User: What is the target, and where does the binder sit on it?

Model: The target is a DUF3828 domain-containing protein from Acinetobacter. The site spans several helices and neighbouring loops, mixing hydrophobic side chains, charged groups and exposed backbone. All structures and binding effects here are computed predictions, with no experimental measurement behind them.

User: The target sequence is: MKLIIFICALFAVSNSFAESNPSFEDQYYRLLTKYIEAQTQGSDVYRYSDGSEVTNPADKIKIQAERDCKTWRANKAFTAHIVDNFKAYEASKDKPFFIKASKAEWTKDLKDLDDKLNNSENSCQ

The starting binder, a nanobody, is: QLQLVESGGGLVQAGGSMRLSCAASRNIANYIVGWHRQAPGKQRELVAKILVGVTPYADSVKGRFTISRDNTKNTVYLQMNSLKVEDTAVYYCAAKRMNESTYYWGQGTQVTVSS

The predicted pose of the binder on its target:
Amino acid sequence: MKLIIFICALFAVSNSFAESNPSFEDQYYRLLTKYIEAQTQGSDVYRYSDGSEVTNPADKIKIQAERDCKTWRANKAFTAHIVDNFKAYEASKDKPFFIKASKAEWTKDLKDLDDKLNNSENSCQ
Amino acid sequence: QLQLVESGGGLVQAGGSMRLSCAASRNIANYIVGWHRQAPGKQRELVAKILVGVTPYADSVKGRFTISRDNTKNTVYLQMNSLKVEDTAVYYCAAKRMNESTYYWGQGTQVTVSS
């Protein structure tokens, strides 16, 4: 009984690890996609939740601040993935569609994003 | 500093096609590049973006417009097919380096779709 359960558990654990750990490259592209989808810089389209256009300048500033926080969170997730898995990134960075930068540059970007998100004046909490 | 120059605009009949070009003054491989448009009396809206090969589109243009990039020419394109009168606008190219706040704009090119 214990031996049979142990064999089944080993198969389940093996399959679980394979399903729960996407390759570095798959996660890289998913996080990059989420980052670019979060970008609204250069768009002047501001809408309330009911779909009506925002004309109040103070409300535009508030909406833009919320957009900035969303963008910084998405970019932090992407940049942290590179920093936390830098060996895999280095092995892949010459492939098509990879952004090339040094570990020092990625690490600085991550710190700057953390500073923006933790700054109480930006209201990203 | 990055400079962007749009070209390829003009007059086209509804159902027609047009290709816009955005030529950059330097390498833009690590830039997010977007096409925006502003119709008379409307807010300027994002149409399409490209970063390294990821290309989200506005819902109003999905299936009709294609953004692409040629890094050897530092140029981003917007292929516009099945054009509608509602697509009439000034089209702007804009770019920023990833992780930076500065956004560089072109001067725009007019696209007019007549019925």

Numbering is sequential along each chain, with no antibody scheme. Would the binder mutations Val54 to Phe and Asn99 to Lys tighten or loosen the grip on the target?

Model: Loosen it greatly, the predictions say. In the starting design, Val54 in CDR2 rests against target Ile36, and Asn99 in CDR3 hydrogen-bonds to target Asn75 and Asp109. Both replacements are larger and may fit poorly, but the variant cannot be placed reliably, so the cause is uncertain.

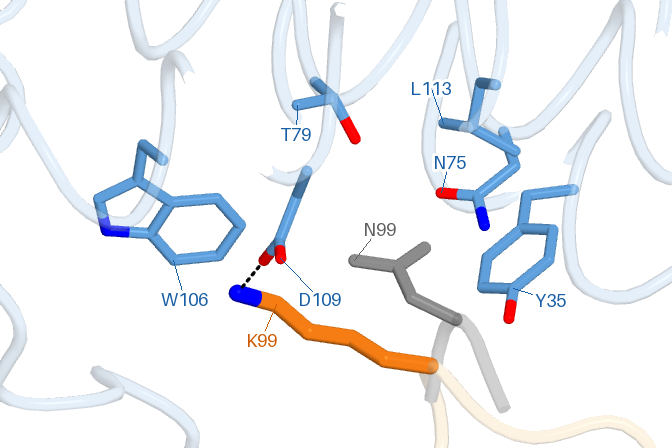
Asn99 to Lys, with the old side chain gray, the new one orange, and target residues including Asn75 and Asp109 blue. Each close-up shows one of several predicted models, with close polar atoms joined by dashes; the text follows the consensus of the predictions, so the two can differ.

User: True or false: compared with the start, Ala29 to Asp, Ile32 to Val and Asn99 to Ser change binding very little.

Model: False; predicted binding deteriorates. Binder position 29 makes no lasting contact either way. Ile32 lies against target Tyr35 and Gln39, whereas the shorter Val only grazes Tyr35. Ser99 keeps the hydrogen bond to target Asp109 but loses Asn75. Either shortening could be responsible.

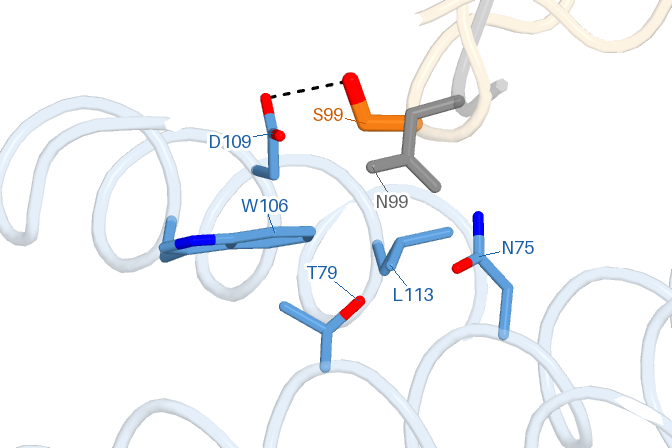
Asn99 to Ser, beside target Asn75, Trp106 and Asp109.

User: Is the variant with Asn30 to Tyr, Lys96 to Glu and Tyr103 to Phe worse at binding than the start?

Model: Yes, it is predicted to be far worse, with no dependable pose. Asn30 and Tyr103 normally hydrogen-bond to the target backbone at Lys100 and Gln41 respectively, while Lys96 only brushes the surface. Disturbing those bonds may be costly, though the mutations cannot be separated.

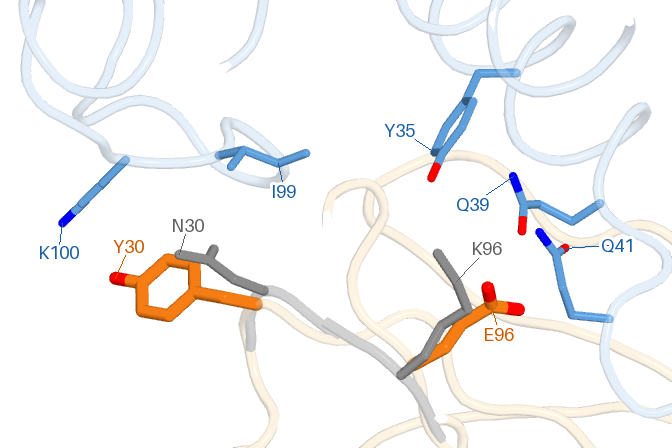
Asn30 to Tyr and Lys96 to Glu, overlaid on the earlier pose near target Gln39, Gln41 and Lys100.

User: Would Val52 to Phe with Asn99 to Ser help or hurt the interaction?

Model: Hurt, as modelled. Phe52 meets the same target residues as Val, Phe97 and Ile99, so its bulk finds no new partner. Ser99 again loses the bond to target Asn75. That repetition suggests Asn suits this spot, although Ser never appears alone.

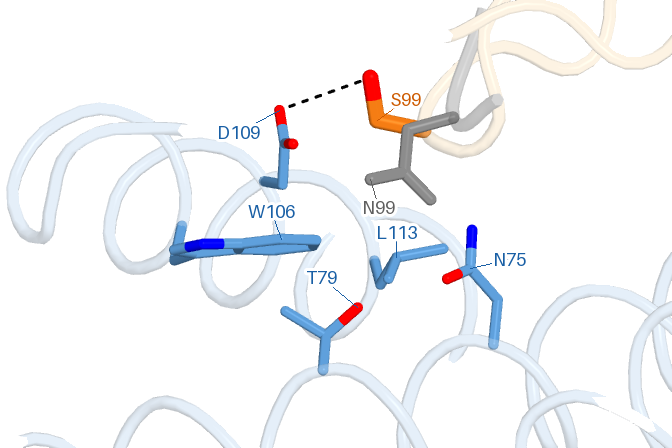
Asn99 to Ser, with target Asn75, Thr79 and Asp109.

User: Good or bad for binding: Lys96 to Asn with Glu100 to Gly?

Model: Good, by prediction, and this variant becomes the current lead. Lys96 only skims target Tyr35, Gln39 and Gln41, while Asn hydrogen-bonds to both glutamines. A compact, uncharged residue may suit these neutral neighbours. Binder position 100 has no stable contact before or after, but Gly could contribute by changing the loop's flexibility.

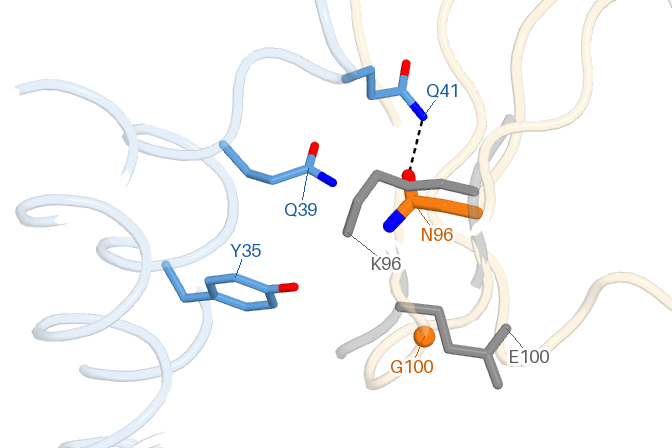
Lys96 to Asn and Glu100 to Gly, with target Tyr35, Gln39 and Gln41.

User: Would Lys49 to Ile tighten or loosen the current lead's grip?

Model: Loosen it sharply, in the computation, leaving no trustworthy placement. Lys49 in CDR2 donates hydrogen bonds to the backbone of target Ile36 and Gln39, where a helix ends. Exposed carbonyls there welcome an amino group, and Ile has none, which probably explains the loss.

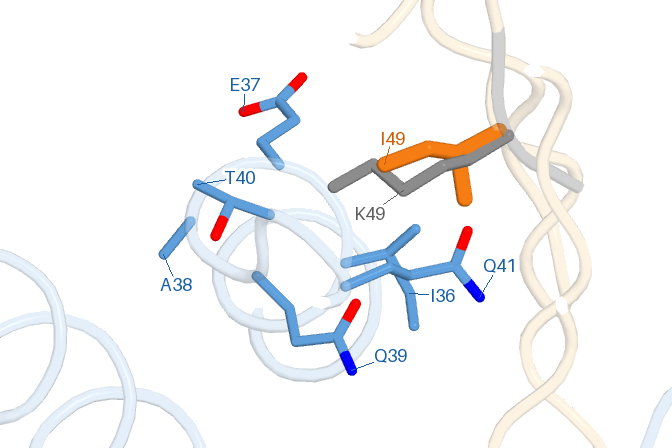
Lys49 to Ile, overlaid on the earlier pose beside target Ile36 and Gln39.

User: True or false: compared with the current lead, Ile32 to Tyr with Lys49 to Thr changes binding very little.

Model: False; modelled binding deteriorates severely, and the pose becomes uncertain. Thr is probably too short to replace Lys49's bonds to the target backbone. Tyr may also crowd the space Ile32 fills against target Tyr35, Ile36 and Gln39.

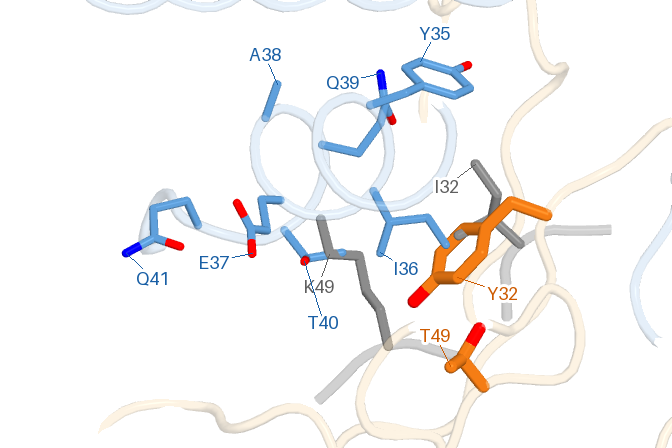
Ile32 to Tyr and Lys49 to Thr, along target Tyr35 through Gln41.

User: Is the variant with Pro56 to Lys, Asn96 to Val and Ser101 to Glu worse at binding than the current lead?

Model: No, it is predicted to be better, and all three mutations carry forward. Pro56 leans on target Ile36 and Glu37, whereas Lys forms a salt bridge with Glu37. Ser101 has no regular partner, but Glu pairs with target Lys116. Val96 gives up Asn's hydrogen bonds, so the complementary charges plausibly supply the gain, though neither is isolated.

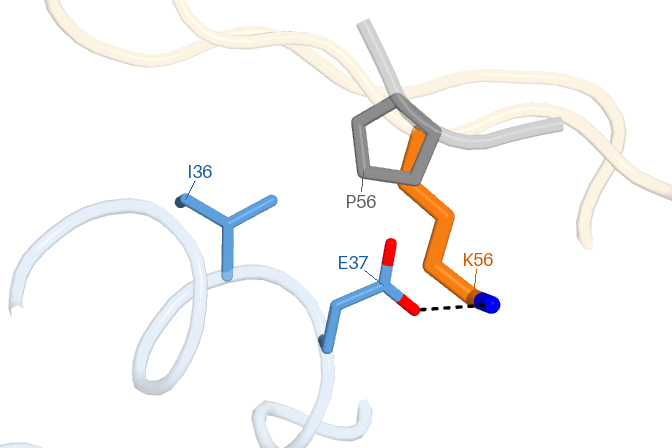
Pro56 to Lys, beside target Ile36 and Glu37.

User: Would Leu51 to Ile, Asn99 to Arg and Tyr103 to Lys help or hurt?

Model: They are expected to hurt binding. Ile51 loses Leu's contact with target Tyr35. Arg99 gains a salt bridge to target Asp109 and reaches Ala101, Glu105 and Trp106, but drops Asn75. Lys103 lacks Tyr's hydrogen bonds to target Gln39 and Thr40 and hardly meets Gln41 and Gly42. The losses seem to outweigh whatever Arg adds.

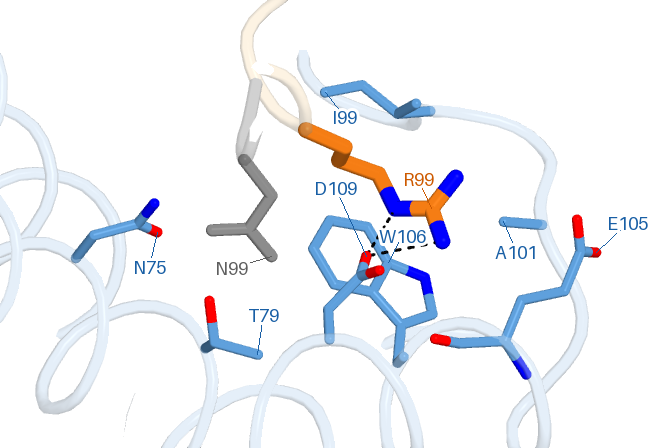
Asn99 to Arg, among target Asn75, Glu105, Trp106 and Asp109.

User: Good or bad for binding: Ala95 to Gln with Glu101 to Asp?

Model: Very bad, according to the prediction, which settles on no reliable complex. Asp shortens the side chain that reaches target Lys116. Ala95 has no persistent target contact, so Gln might instead disturb the nanobody's own structure. The contacts alone do not explain so large a drop.

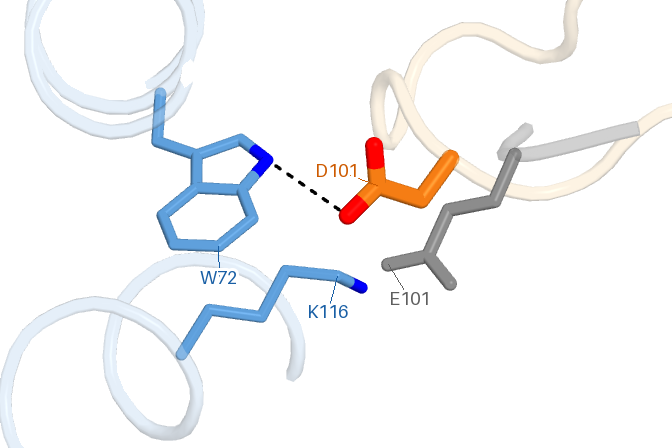
Glu101 to Asp, with target Trp72 and Lys116.

User: Would Asn30 to Ser, Leu51 to Asn and Arg97 to Lys tighten or loosen the grip?

Model: Loosen it a great deal, as computed, with no convincing pose remaining. In the current lead, Asn30 touches target Ile99, Arg97 pairs with target Asp109, and Leu51 nestles against target Leu32, Tyr35 and Ile36. Putting polar Asn on that hydrophobic patch is a plausible cause, though all three may contribute.

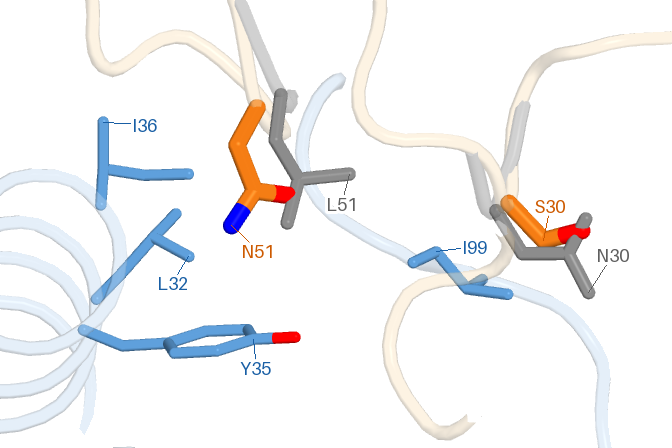
Leu51 to Asn and Asn30 to Ser, overlaid on the earlier pose near target Leu32, Tyr35, Ile36 and Ile99.

User: True or false: Lys49 to Tyr changes the current lead's binding very little.

Model: False; predicted binding deteriorates greatly. Lys49's bonds to target Ile36 and Gln39 disappear, and the binder adopts a different pose, with Tyr against target Leu32, Thr33 and Ile36 and hydrogen-bonded to Thr33. The ring apparently cannot stand in for the amino group at the helix end.

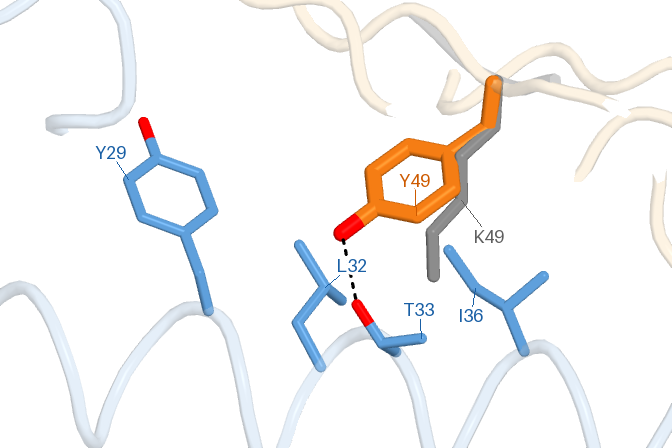
Lys49 to Tyr, with the old binder overlaid on the new pose near target Leu32, Thr33 and Ile36.

User: Is the Lys49 to Arg variant worse at binding than the current lead?

Model: Yes, it is modelled as worse, though less drastically than the other replacements here. Arg keeps the bond to target Gln39's backbone but loses those to its side chain and to Ile36's backbone. Positive charge seems to do part of the job, with Lys's smaller tip fitting better.

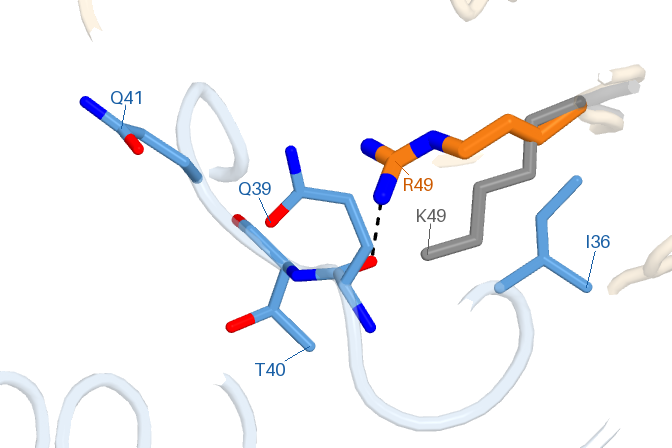
Lys49 to Arg, beside target Ile36, Gln39 and Gln41.

User: Would Met98 to Tyr help or hurt the interaction?

Model: Help, the predictions say, making this the current lead. Met98 touches target Tyr35, Phe78, Ile99 and Trp106. Tyr keeps Ile99 and Trp106, and its backbone hydrogen-bonds to Tyr35. Elsewhere, binder Asn30 bonds to target Lys100's backbone and binder Glu101 to target Trp72, while Arg97's salt bridge and Asn99's bond to target Asn75 lapse. The ring may seat CDR3 better in this hydrophobic hollow.

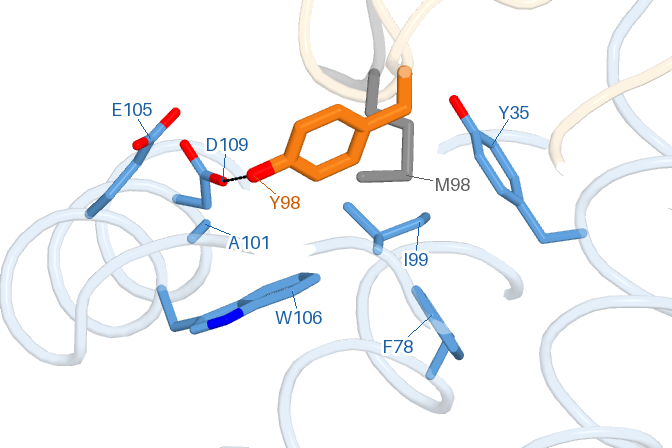
Met98 to Tyr, among target Tyr35, Phe78, Ile99 and Trp106.

User: Good or bad for binding: Ile32 to Val, Val52 to Ala and Tyr98 to Phe?

Model: Bad, as predicted. Val32 retains target Ile36 but loses Tyr35, Gln39 and Gln41, and Ala52 retains target Phe97 but loses Ile99. Phe98 preserves Tyr's contacts, so the two trimmed side chains are the likelier cause.

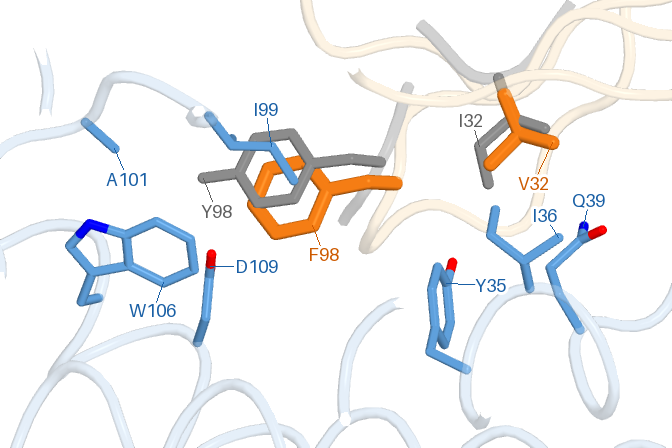
Tyr98 to Phe and Ile32 to Val, with target Tyr35, Ile36, Ile99 and Trp106.

User: Would Asn30 to Glu tighten or loosen the grip?

Model: It is expected to loosen it. Glu touches target Ile99 and Lys100 but loses Asn's hydrogen bond to the Lys100 backbone, and it brings negative charge near target Glu105. Both the missing bond and the repulsion probably count.

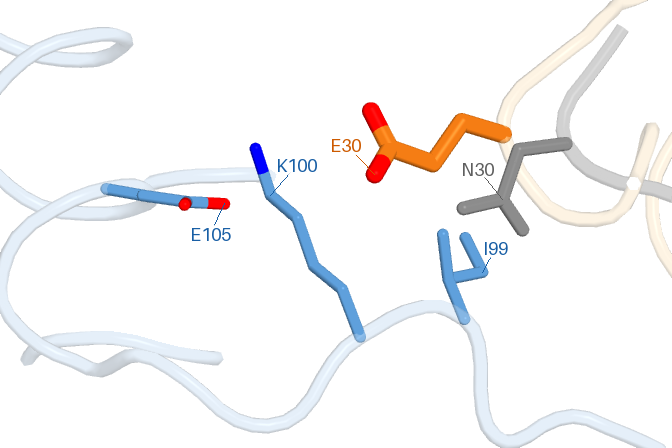
Asn30 to Glu, near target Ile99, Lys100 and Glu105.

User: True or false: compared with the current lead, Val52 to Pro changes binding very little.

Model: False; computed binding deteriorates. Pro meets target Phe97 and Ile99 just as Val does, so the local contacts do not explain it. Its rigid backbone may shift the binder, whose Tyr103 loses a bond to target Gln41's backbone.

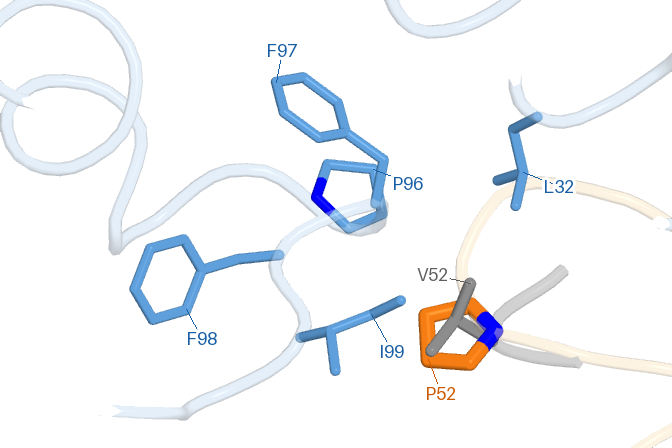
Val52 to Pro, beside target Phe97 and Ile99.

User: Is the variant with Tyr98 to Met and Glu101 to Asp worse at binding than the current lead?

Model: Yes, its predicted binding is worse. Met98 regains target Phe78 but loses the hydrogen bond to Tyr35, reversing an earlier favorable mutation. Asp101 still pairs with target Lys116 but no longer bonds to Trp72, so its shorter reach may add to the cost.

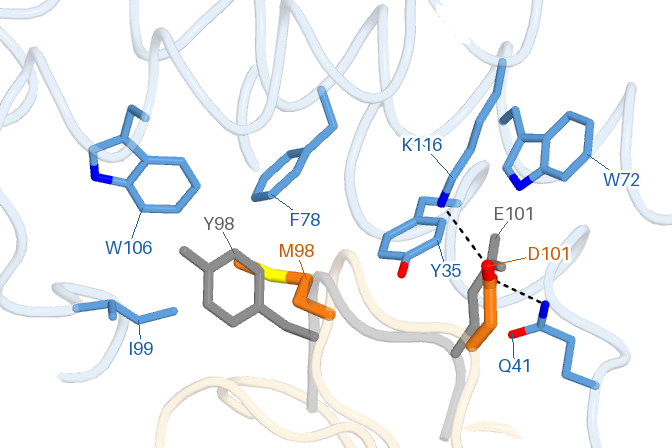
Tyr98 to Met and Glu101 to Asp, with target Tyr35, Trp72, Trp106 and Lys116.

User: Which design ranks highest overall?

Model: The one carrying Pro56 to Lys, Lys96 to Val, Met98 to Tyr, Glu100 to Gly and Ser101 to Glu. It is predicted to bind far better than the start, and its interface is modelled with confidence.

Its sequence is: QLQLVESGGGLVQAGGSMRLSCAASRNIANYIVGWHRQAPGKQRELVAKILVGVTKYADSVKGRFTISRDNTKNTVYLQMNSLKVEDTAVYYCAAVRYNGETYYWGQGTQVTVSS

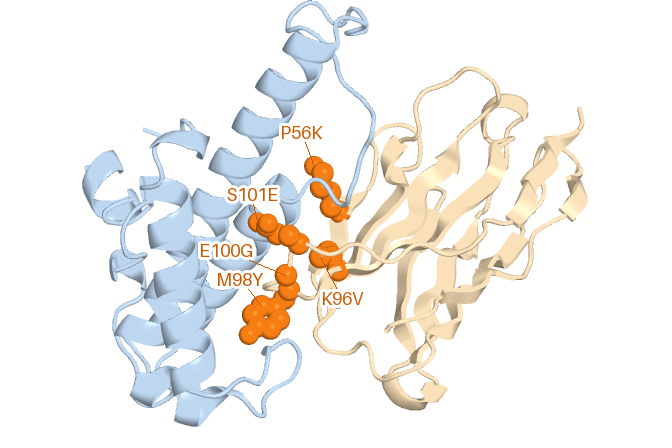
The whole final complex, with the target pale blue, the binder pale orange, and side chains that differ from the start as orange spheres.

User: What does this target want from a binder?

Model: The predictions most clearly favor Lys at binder position 49, bonding to the backbone of target Ile36 and Gln39. Single mutations also support Tyr98 against target Ile99 and Trp106, Val52 against target Phe97 and Ile99, and neutral Asn30 at target Lys100's backbone.

Combined mutations give less direct support for hydrophobic Ile32 and Leu51 around target Ile36, Asn99 at target Asp109, and Tyr103 along the target loop from Gln39 to Gly42. Complementary charges also appear useful: Glu101 facing target Lys116, and perhaps Lys56 near target Glu37, although that pairing does not persist in the final interface.

The predictions disfavor replacing Lys49, even with Arg, placing an acid at binder position 30, or putting Pro at 52. More tentatively, they argue against shrinking the binder's hydrophobic side chains at 32 and 52, making 51 polar, or enlarging Ala95.